Mutating a nanobody against a Dabb family protein

The target is a bacterial Dabb family protein: MFTHVVLFWLKPGTPESARLALESDCTNLLGQIPGLKLISVGRPAMTPRDVVDNSYDIGLCTAFESSEGHDVYQKHPLHLDFISRNKAHWDRVRVVDFK

The starting nanobody, numbered sequentially along its chain, is: EVQLLESGGGLVQPGGSLRLSCAASGFTFSDHFMSWVRQAPGKGPEWVSGISADGSPTYYADSVQGRFTISRDNSKNTLYLQMNSLRAEDTAVYYCARPERYRDGGSTIVRGEPSRGQGTLVTVSS

This is the structural model for those sequences.
Amino acid sequence: MFTHVVLFWLKPGTPESARLALESDCTNLLGQIPGLKLISVGRPAMTPRDVVDNSYDIGLCTAFESSEGHDVYQKHPLHLDFISRNKAHWDRVRVVDFK
Amino acid sequence: EVQLLESGGGLVQPGGSLRLSCAASGFTFSDHFMSWVRQAPGKGPEWVSGISADGSPTYYADSVQGRFTISRDNSKNTLYLQMNSLRAEDTAVYYCARPERYRDGGSTIVRGEPSRGQGTLVTVSS
């Protein structure tokens, strides 16, 4: 299984409507891409341990049967539209991939 | 119970056209992104096209871009695929598909295979 995790930091002043739209686009656009085993999107859980990074705004977790599924996802028209609709709000993005 | 019923398949010569239909019931069709998926003999499923709940935007695999047109009529709960300039490699069973989704603690999660109908066979042969 290939797991792809993305953390988004949004630009200062980004409105709640844009935050909700990013979350909605994850489920409504990205969630339609074939080959996904799981997609989950949310905000920091604010776990109080020192090692927990709560500084991001929105987290996205996706899982695929293999790296080939992730490659299809990255090139998929729905993924390209997701980026086009949302990237203007992104200040920083961190990606962690593991298998 | 979700039901998806594909129709409109058949035998057609190369260069010909077909229009596929998918009748949907058991869910609020107008709320859902919908897709066409095809499966050629001896091959795995291939995503063909998708359409947003309100009919736009539309999305296509490179292999069909410019030849196929997806559309929907939300008043009739029906999804369509207009297939033009058909080629032998388009021979497949075509399925209408909806992703299975659920919510857990306020998050939306997609797991498992999408719901799909029985399919309709398209054969492109001279």

Structures and outcomes here are computed, not measured, with binding judged by how a structure prediction model scores each variant's interface.

What happens when the nanobody takes Pro57 to Glu, Arg101 to Glu and Gly112 to Arg? The variant ranks worse than the start. In the binding loop CDR3, Arg101 originally hydrogen bonds to the target's Asn28 and Gly112 grazes its Leu36, while Pro57 in CDR2 has no steady partner. The model cannot place the variant confidently, so its new contacts are unknown.

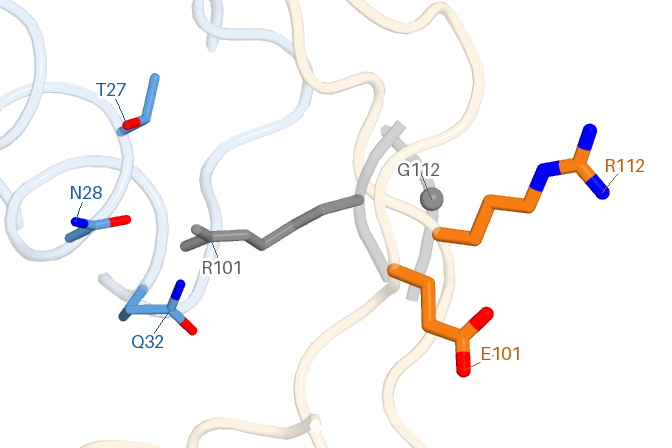
Arg101 to Glu and Gly112 to Arg, with old side chains gray, new ones orange, and target residues Thr27, Asn28 and Gln32 blue. Here and below, any dashes link polar atoms that lie close in one sampled model; the text counts only contacts that most of the models share.

How about Arg101 to Tyr with Ile109 to Pro? Predicted binding is weaker. Ile109 lightly touches the target's Leu38 and Ile39, which lie in a strand. Proline lacks the backbone NH used in strand pairing and may suit this spot poorly, but there is no reliable pose to separate that from losing Arg101.

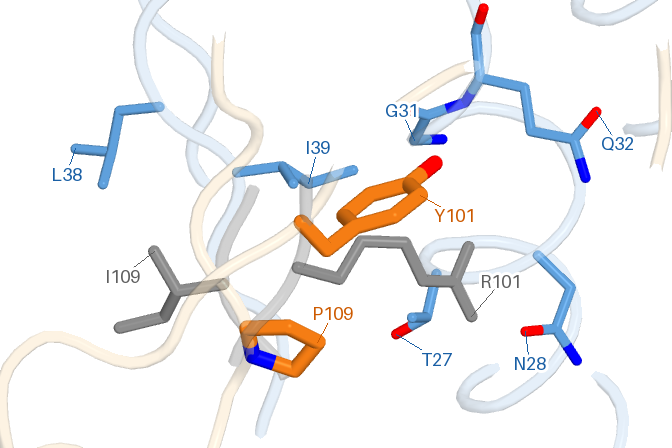
Arg101 to Tyr and Ile109 to Pro, with the target's Asn28, Leu38 and Ile39.

What does Phe33 to Leu do alone? It is predicted to diminish binding. Phe33, in CDR1, rests against the target's Gln32 and Leu78. Leucine is also hydrophobic but may not cover the surface that a flat ring does, though its placement is uncertain.

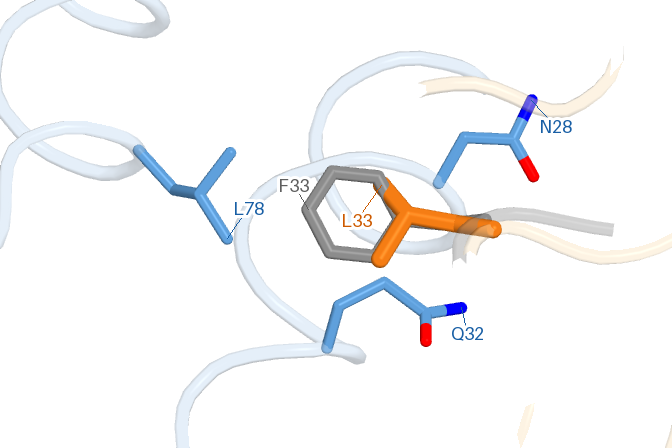
Phe33 to Leu, with the target's Asn28, Gln32 and Leu78.

And Phe33 to His? This also ranks worse, with no dependable pose. Histidine keeps a ring, but a smaller, more polar one that is plausibly a poorer partner for the target's Leu78.

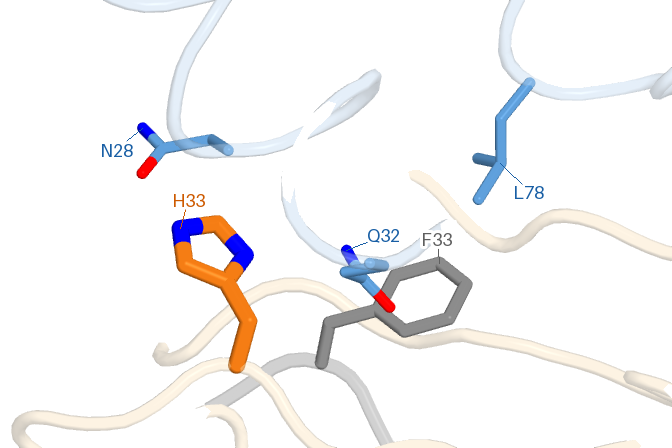
Phe33 to His, with the target's Asn28, Gln32 and Leu78.

How does Phe33 to Trp fare alongside Thr108 to Arg? The variant is predicted to bind more weakly. Tryptophan may crowd the target's Gln32 and Leu78, while arginine adds length and charge where threonine only brushes the target's Ser40. With the complex uncertain, either could be responsible.

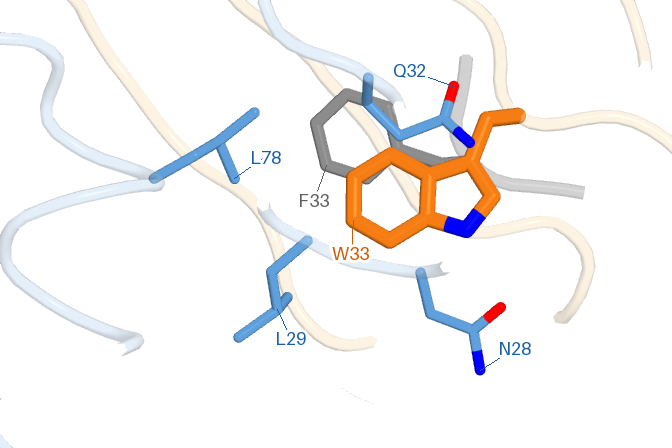
Phe33 to Trp, with the target's Leu29, Gln32 and Leu78.

What about Thr108 to Tyr by itself? It is inferior by the score. Threonine has little contact to lose, so the large ring may simply be hard to accommodate, although no trustworthy pose confirms that.

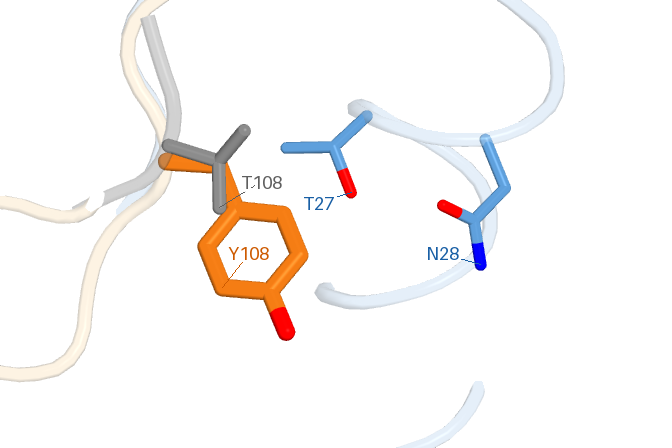
Thr108 to Tyr, with the target's Thr27 and Asn28.

What comes of pairing Phe33 to Leu with Ile109 to Trp? Predicted binding is weaker, and the model settles on no clear arrangement. Leu33 is already unfavorable alone, and extra bulk at a position facing the target's Leu38 and Ile39 does not rescue it.

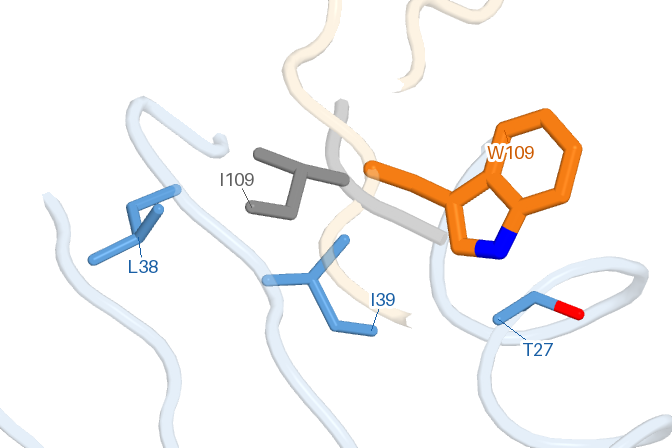
Ile109 to Trp, with the target's Thr27, Leu38 and Ile39.

Where do Phe33 to Leu, Tyr59 to Ile and Gly112 to Met leave the design? It ranks worse. Tyr59, in CDR2, lies against the target's Leu78 and Asp81 and hydrogen bonds to the latter, which isoleucine's side chain cannot do. The pose is unreliable, however, and Leu33 could explain the decline by itself.

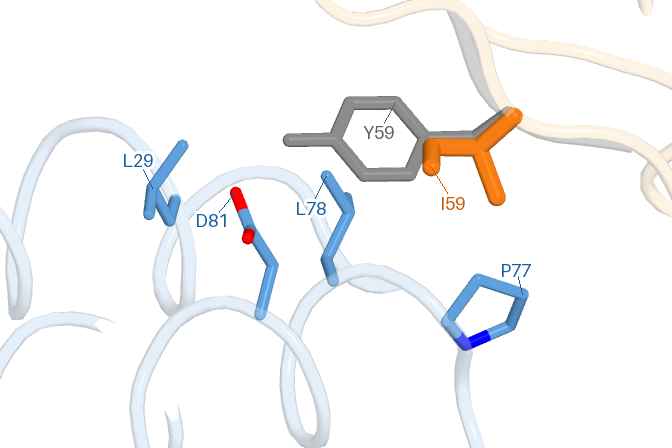
Tyr59 to Ile, overlaid on the earlier design's pose, with the target's Pro77, Leu78 and Asp81.

How does Tyr59 to His with Arg101 to Tyr compare? It is predicted to diminish binding, so the start remains the current lead. Both original residues make hydrogen bonds, to the target's Asp81 and Asn28 respectively. Their replacements may not reach the same partners, but the model offers no firm geometry.

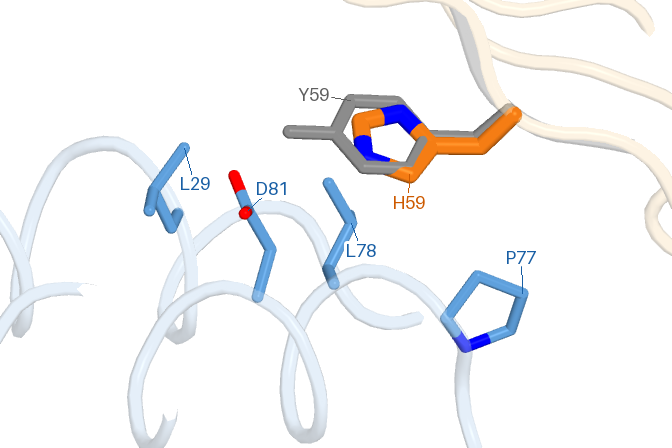
Tyr59 to His, overlaid on the earlier design's pose, with the target's Pro77, Leu78 and Asp81.

What does Arg111 to Lys do? This variant is predicted to bind more tightly and becomes the current lead. Arginine only skims the target's Lys37 and Leu38. Lysine settles against the target's Gly31, Leu36 and Lys37, hydrogen bonds to the backbone of Gly31 and Ile33, and pairs its own backbone with that of Lys37.

Nearby, the binder's Ile109 gains packing and a backbone hydrogen bond with the target's Ile39, and the binder's Thr108 bonds to the target's Ser40. Since the charge is unchanged, lysine's smaller tip may be what lets CDR3 line up along the target's strand.

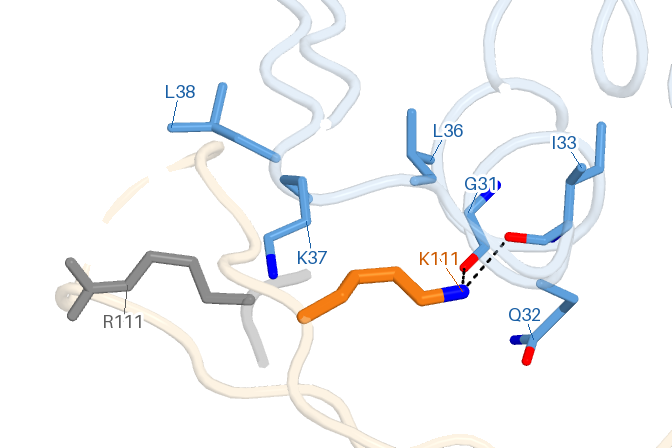
Arg111 to Lys, with the target's Gly31, Ile33, Leu36 and Lys37.

What follows from adding Pro57 to Arg and Pro99 to Lys? Predicted binding is stronger, and both mutations carry forward. Pro99 hardly meets the target's Gln32, whereas Lys99 leans on it and hydrogen bonds to the backbone of the target's Gly31 and Ile33. Backbone carbonyls are natural partners for a positive side chain.

The binder's Val110 gains contact with the target's Gly31 and a backbone bond to its Ile39. The binder's Thr108 trades the target's Ser40 for Thr27, which the binder's Ile109 releases. Arg57 sits near the target's like-charged Arg85, so Lys99 looks the likelier contributor, though neither is tested alone.

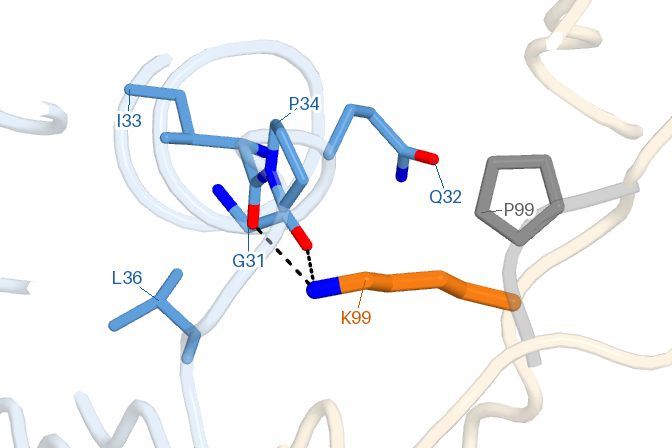
Pro99 to Lys, with the target's Gly31, Gln32 and Ile33.

How do Lys99 to Arg, Thr108 to Leu and Lys111 to Phe work together? They are predicted to boost binding, making this the current lead. Arg99 keeps lysine's contacts, and its broader tip also reaches the backbone of the target's Leu36. Leu108 meets the target's Leu38, where threonine touched Thr27. Lys111, by now resting only on the target's Leu38, gives way to a ring spanning the target's Gly31 and Leu36 through Ile39, with a backbone bond to Lys37.

The binder's Ile109 regains its hold on the target's Thr27 and Ile39, while some contacts disappear, including the bond from the binder's Arg101 to the target's Asn28. Better hydrophobic coverage of the strand plausibly helps, but the credit belongs to the trio.

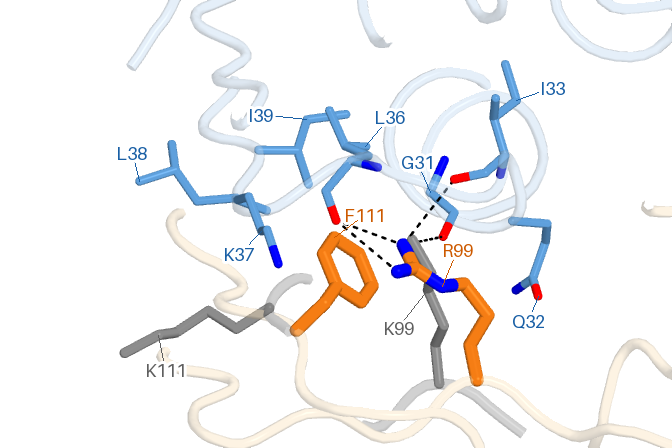
Lys99 to Arg and Lys111 to Phe, with the target's Gly31 through Ile33 and Leu36 through Ile39.

What about Phe33 to Ser, Arg99 to Ala and Ser107 to Thr? The variant ranks far worse than the current lead. It removes both the ring beside the target's Gln32 and Leu78 and the arginine that bonds to the target's backbone. It also adds a branch where Ser107 bonds to the target's Ser40 and Val41. No credible pose emerges to apportion the blame.

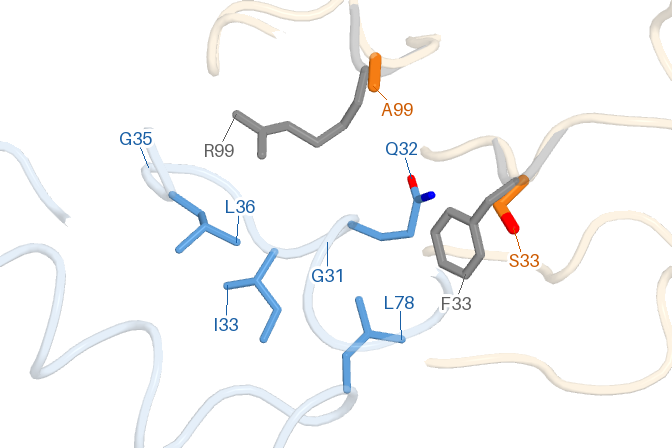
Arg99 to Ala and Phe33 to Ser, overlaid on the earlier design's pose, with the target's Gly31, Gln32, Ile33, Leu36 and Leu78.

What is the effect of Tyr59 to Trp with Phe111 to Tyr? Predicted binding is about the same, and the current lead stays. Trp59 keeps the target's Leu78 and Asp81, hydrogen bond included, and exchanges Pro77 for Leu29. Tyr111 adds a bond to the backbone of the target's Gly31 but loses Leu38, and the binder's Arg57 now touches the target's Arg85. Both positions seem to tolerate another aromatic, although opposing effects could be cancelling.

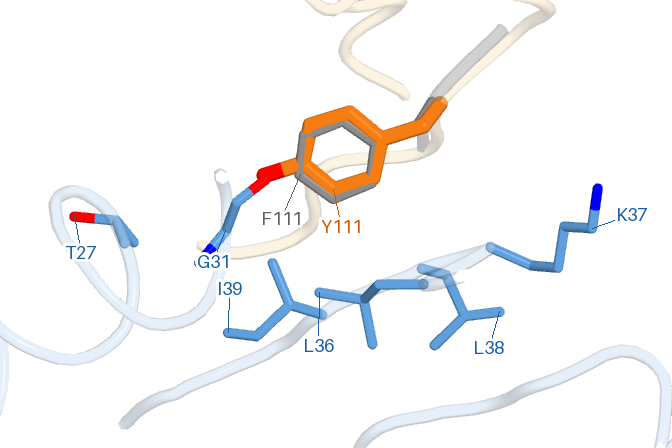
Phe111 to Tyr, with the target's Gly31 and Leu36 through Ile39.

And Leu108 to Ile with Phe111 to Lys? This variant is predicted to bind far more weakly. Ile108 touches the target's Thr27 instead of Leu38, and Lys111 finds no lasting contact. The binder's Ile109 loses the target's Thr27 and Ile39, though the binder's Arg101 recovers its bond to the target's Asn28. Lysine at 111 outranked arginine earlier, so its value probably depends on its neighbors: Arg99 now holds the backbone sites it first used. Ile108 may contribute too.

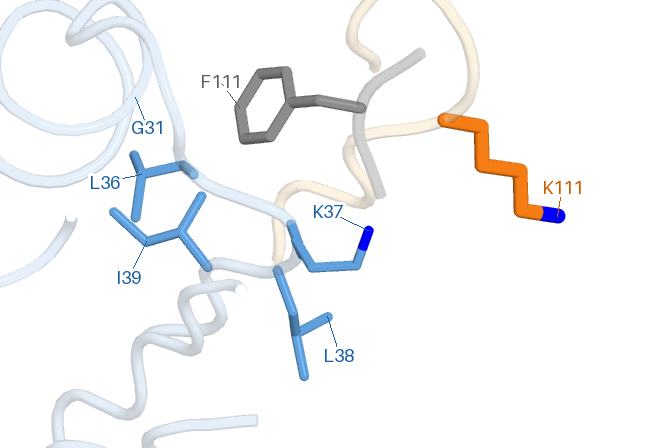
Phe111 to Lys, with the target's Gly31 and Leu36 through Ile39.

How does Ser107 to Leu fare alone? It is inferior by the score. Serine makes backbone hydrogen bonds with the target's Ser40 and Val41, while leucine merely grazes Ile39 and Ser40. The larger side chain may keep the two backbones apart.

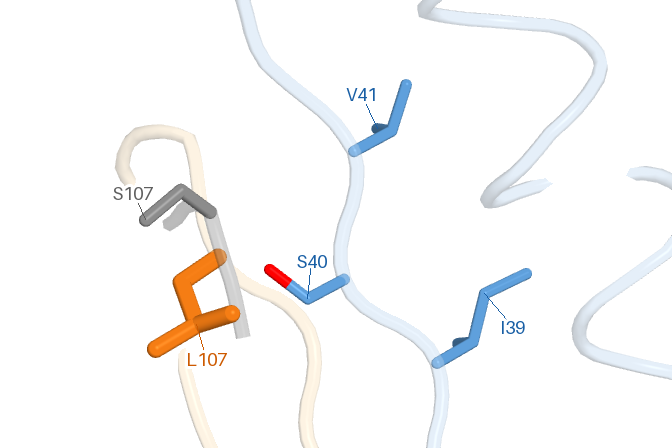
Ser107 to Leu, with the target's Ile39, Ser40 and Val41.

What happens with Phe33 to Arg, Arg101 to Ser and Val110 to Phe? Predicted binding is far weaker. In the current lead, Arg101 only brushes the target's Thr27, and Val110 its Lys37 and Leu38. Losing Phe33 is therefore a natural suspect, but the mutations come together and the variant cannot be positioned reliably.

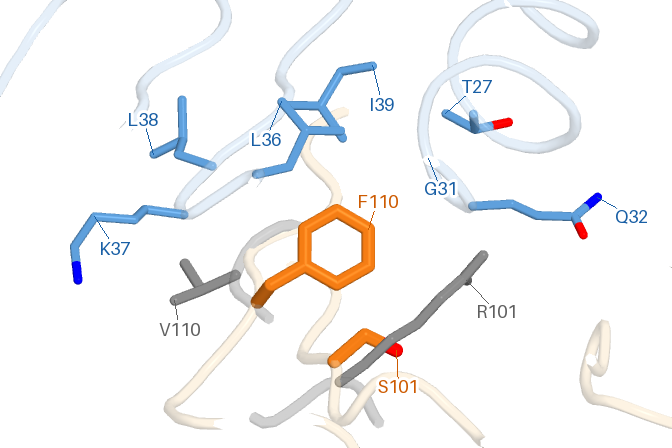
Val110 to Phe and Arg101 to Ser, with the target's Thr27, Lys37 and Leu38.

The best design overall carries Pro57 to Arg, Pro99 to Arg, Thr108 to Leu and Arg111 to Phe. It ranks far better than the start, with moderate confidence in its predicted interface. Its sequence is: EVQLLESGGGLVQPGGSLRLSCAASGFTFSDHFMSWVRQAPGKGPEWVSGISADGSRTYYADSVQGRFTISRDNSKNTLYLQMNSLRAEDTAVYYCARRERYRDGGSLIVFGEPSRGQGTLVTVSS

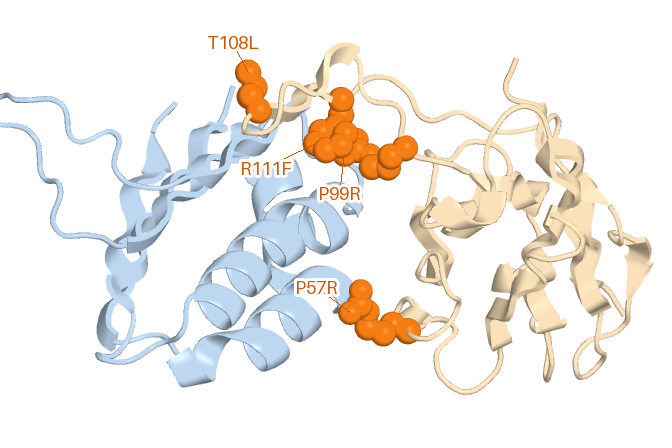
The final complex, with the target pale blue, the binder pale orange, and side chains that differ from the start as orange spheres.

Against this target, the predictions favor a CDR3 that runs along the strand from Lys37 to Val41, pairing backbones through binder positions 107, 109 and 111. That arrangement goes with a small serine at 107, hydrophobic leucine and isoleucine at 108 and 109, and an aromatic ring at 111. At binder position 99, they favor a long, positive hydrogen bond donor that reaches the target's backbone at Gly31, Ile33 and Leu36.

Binder aromatics cover the rest of the site: Phe33 on the target's Gln32 and Leu78, the unvaried framework residue Trp47 on its Pro34, His76 and Pro77, and tyrosine or tryptophan at 59 bonding to its Asp81. The predictions argue against replacing the binder's Phe33, placing leucine at 107 or tyrosine at 108, and any combination that loosens CDR3 from the strand.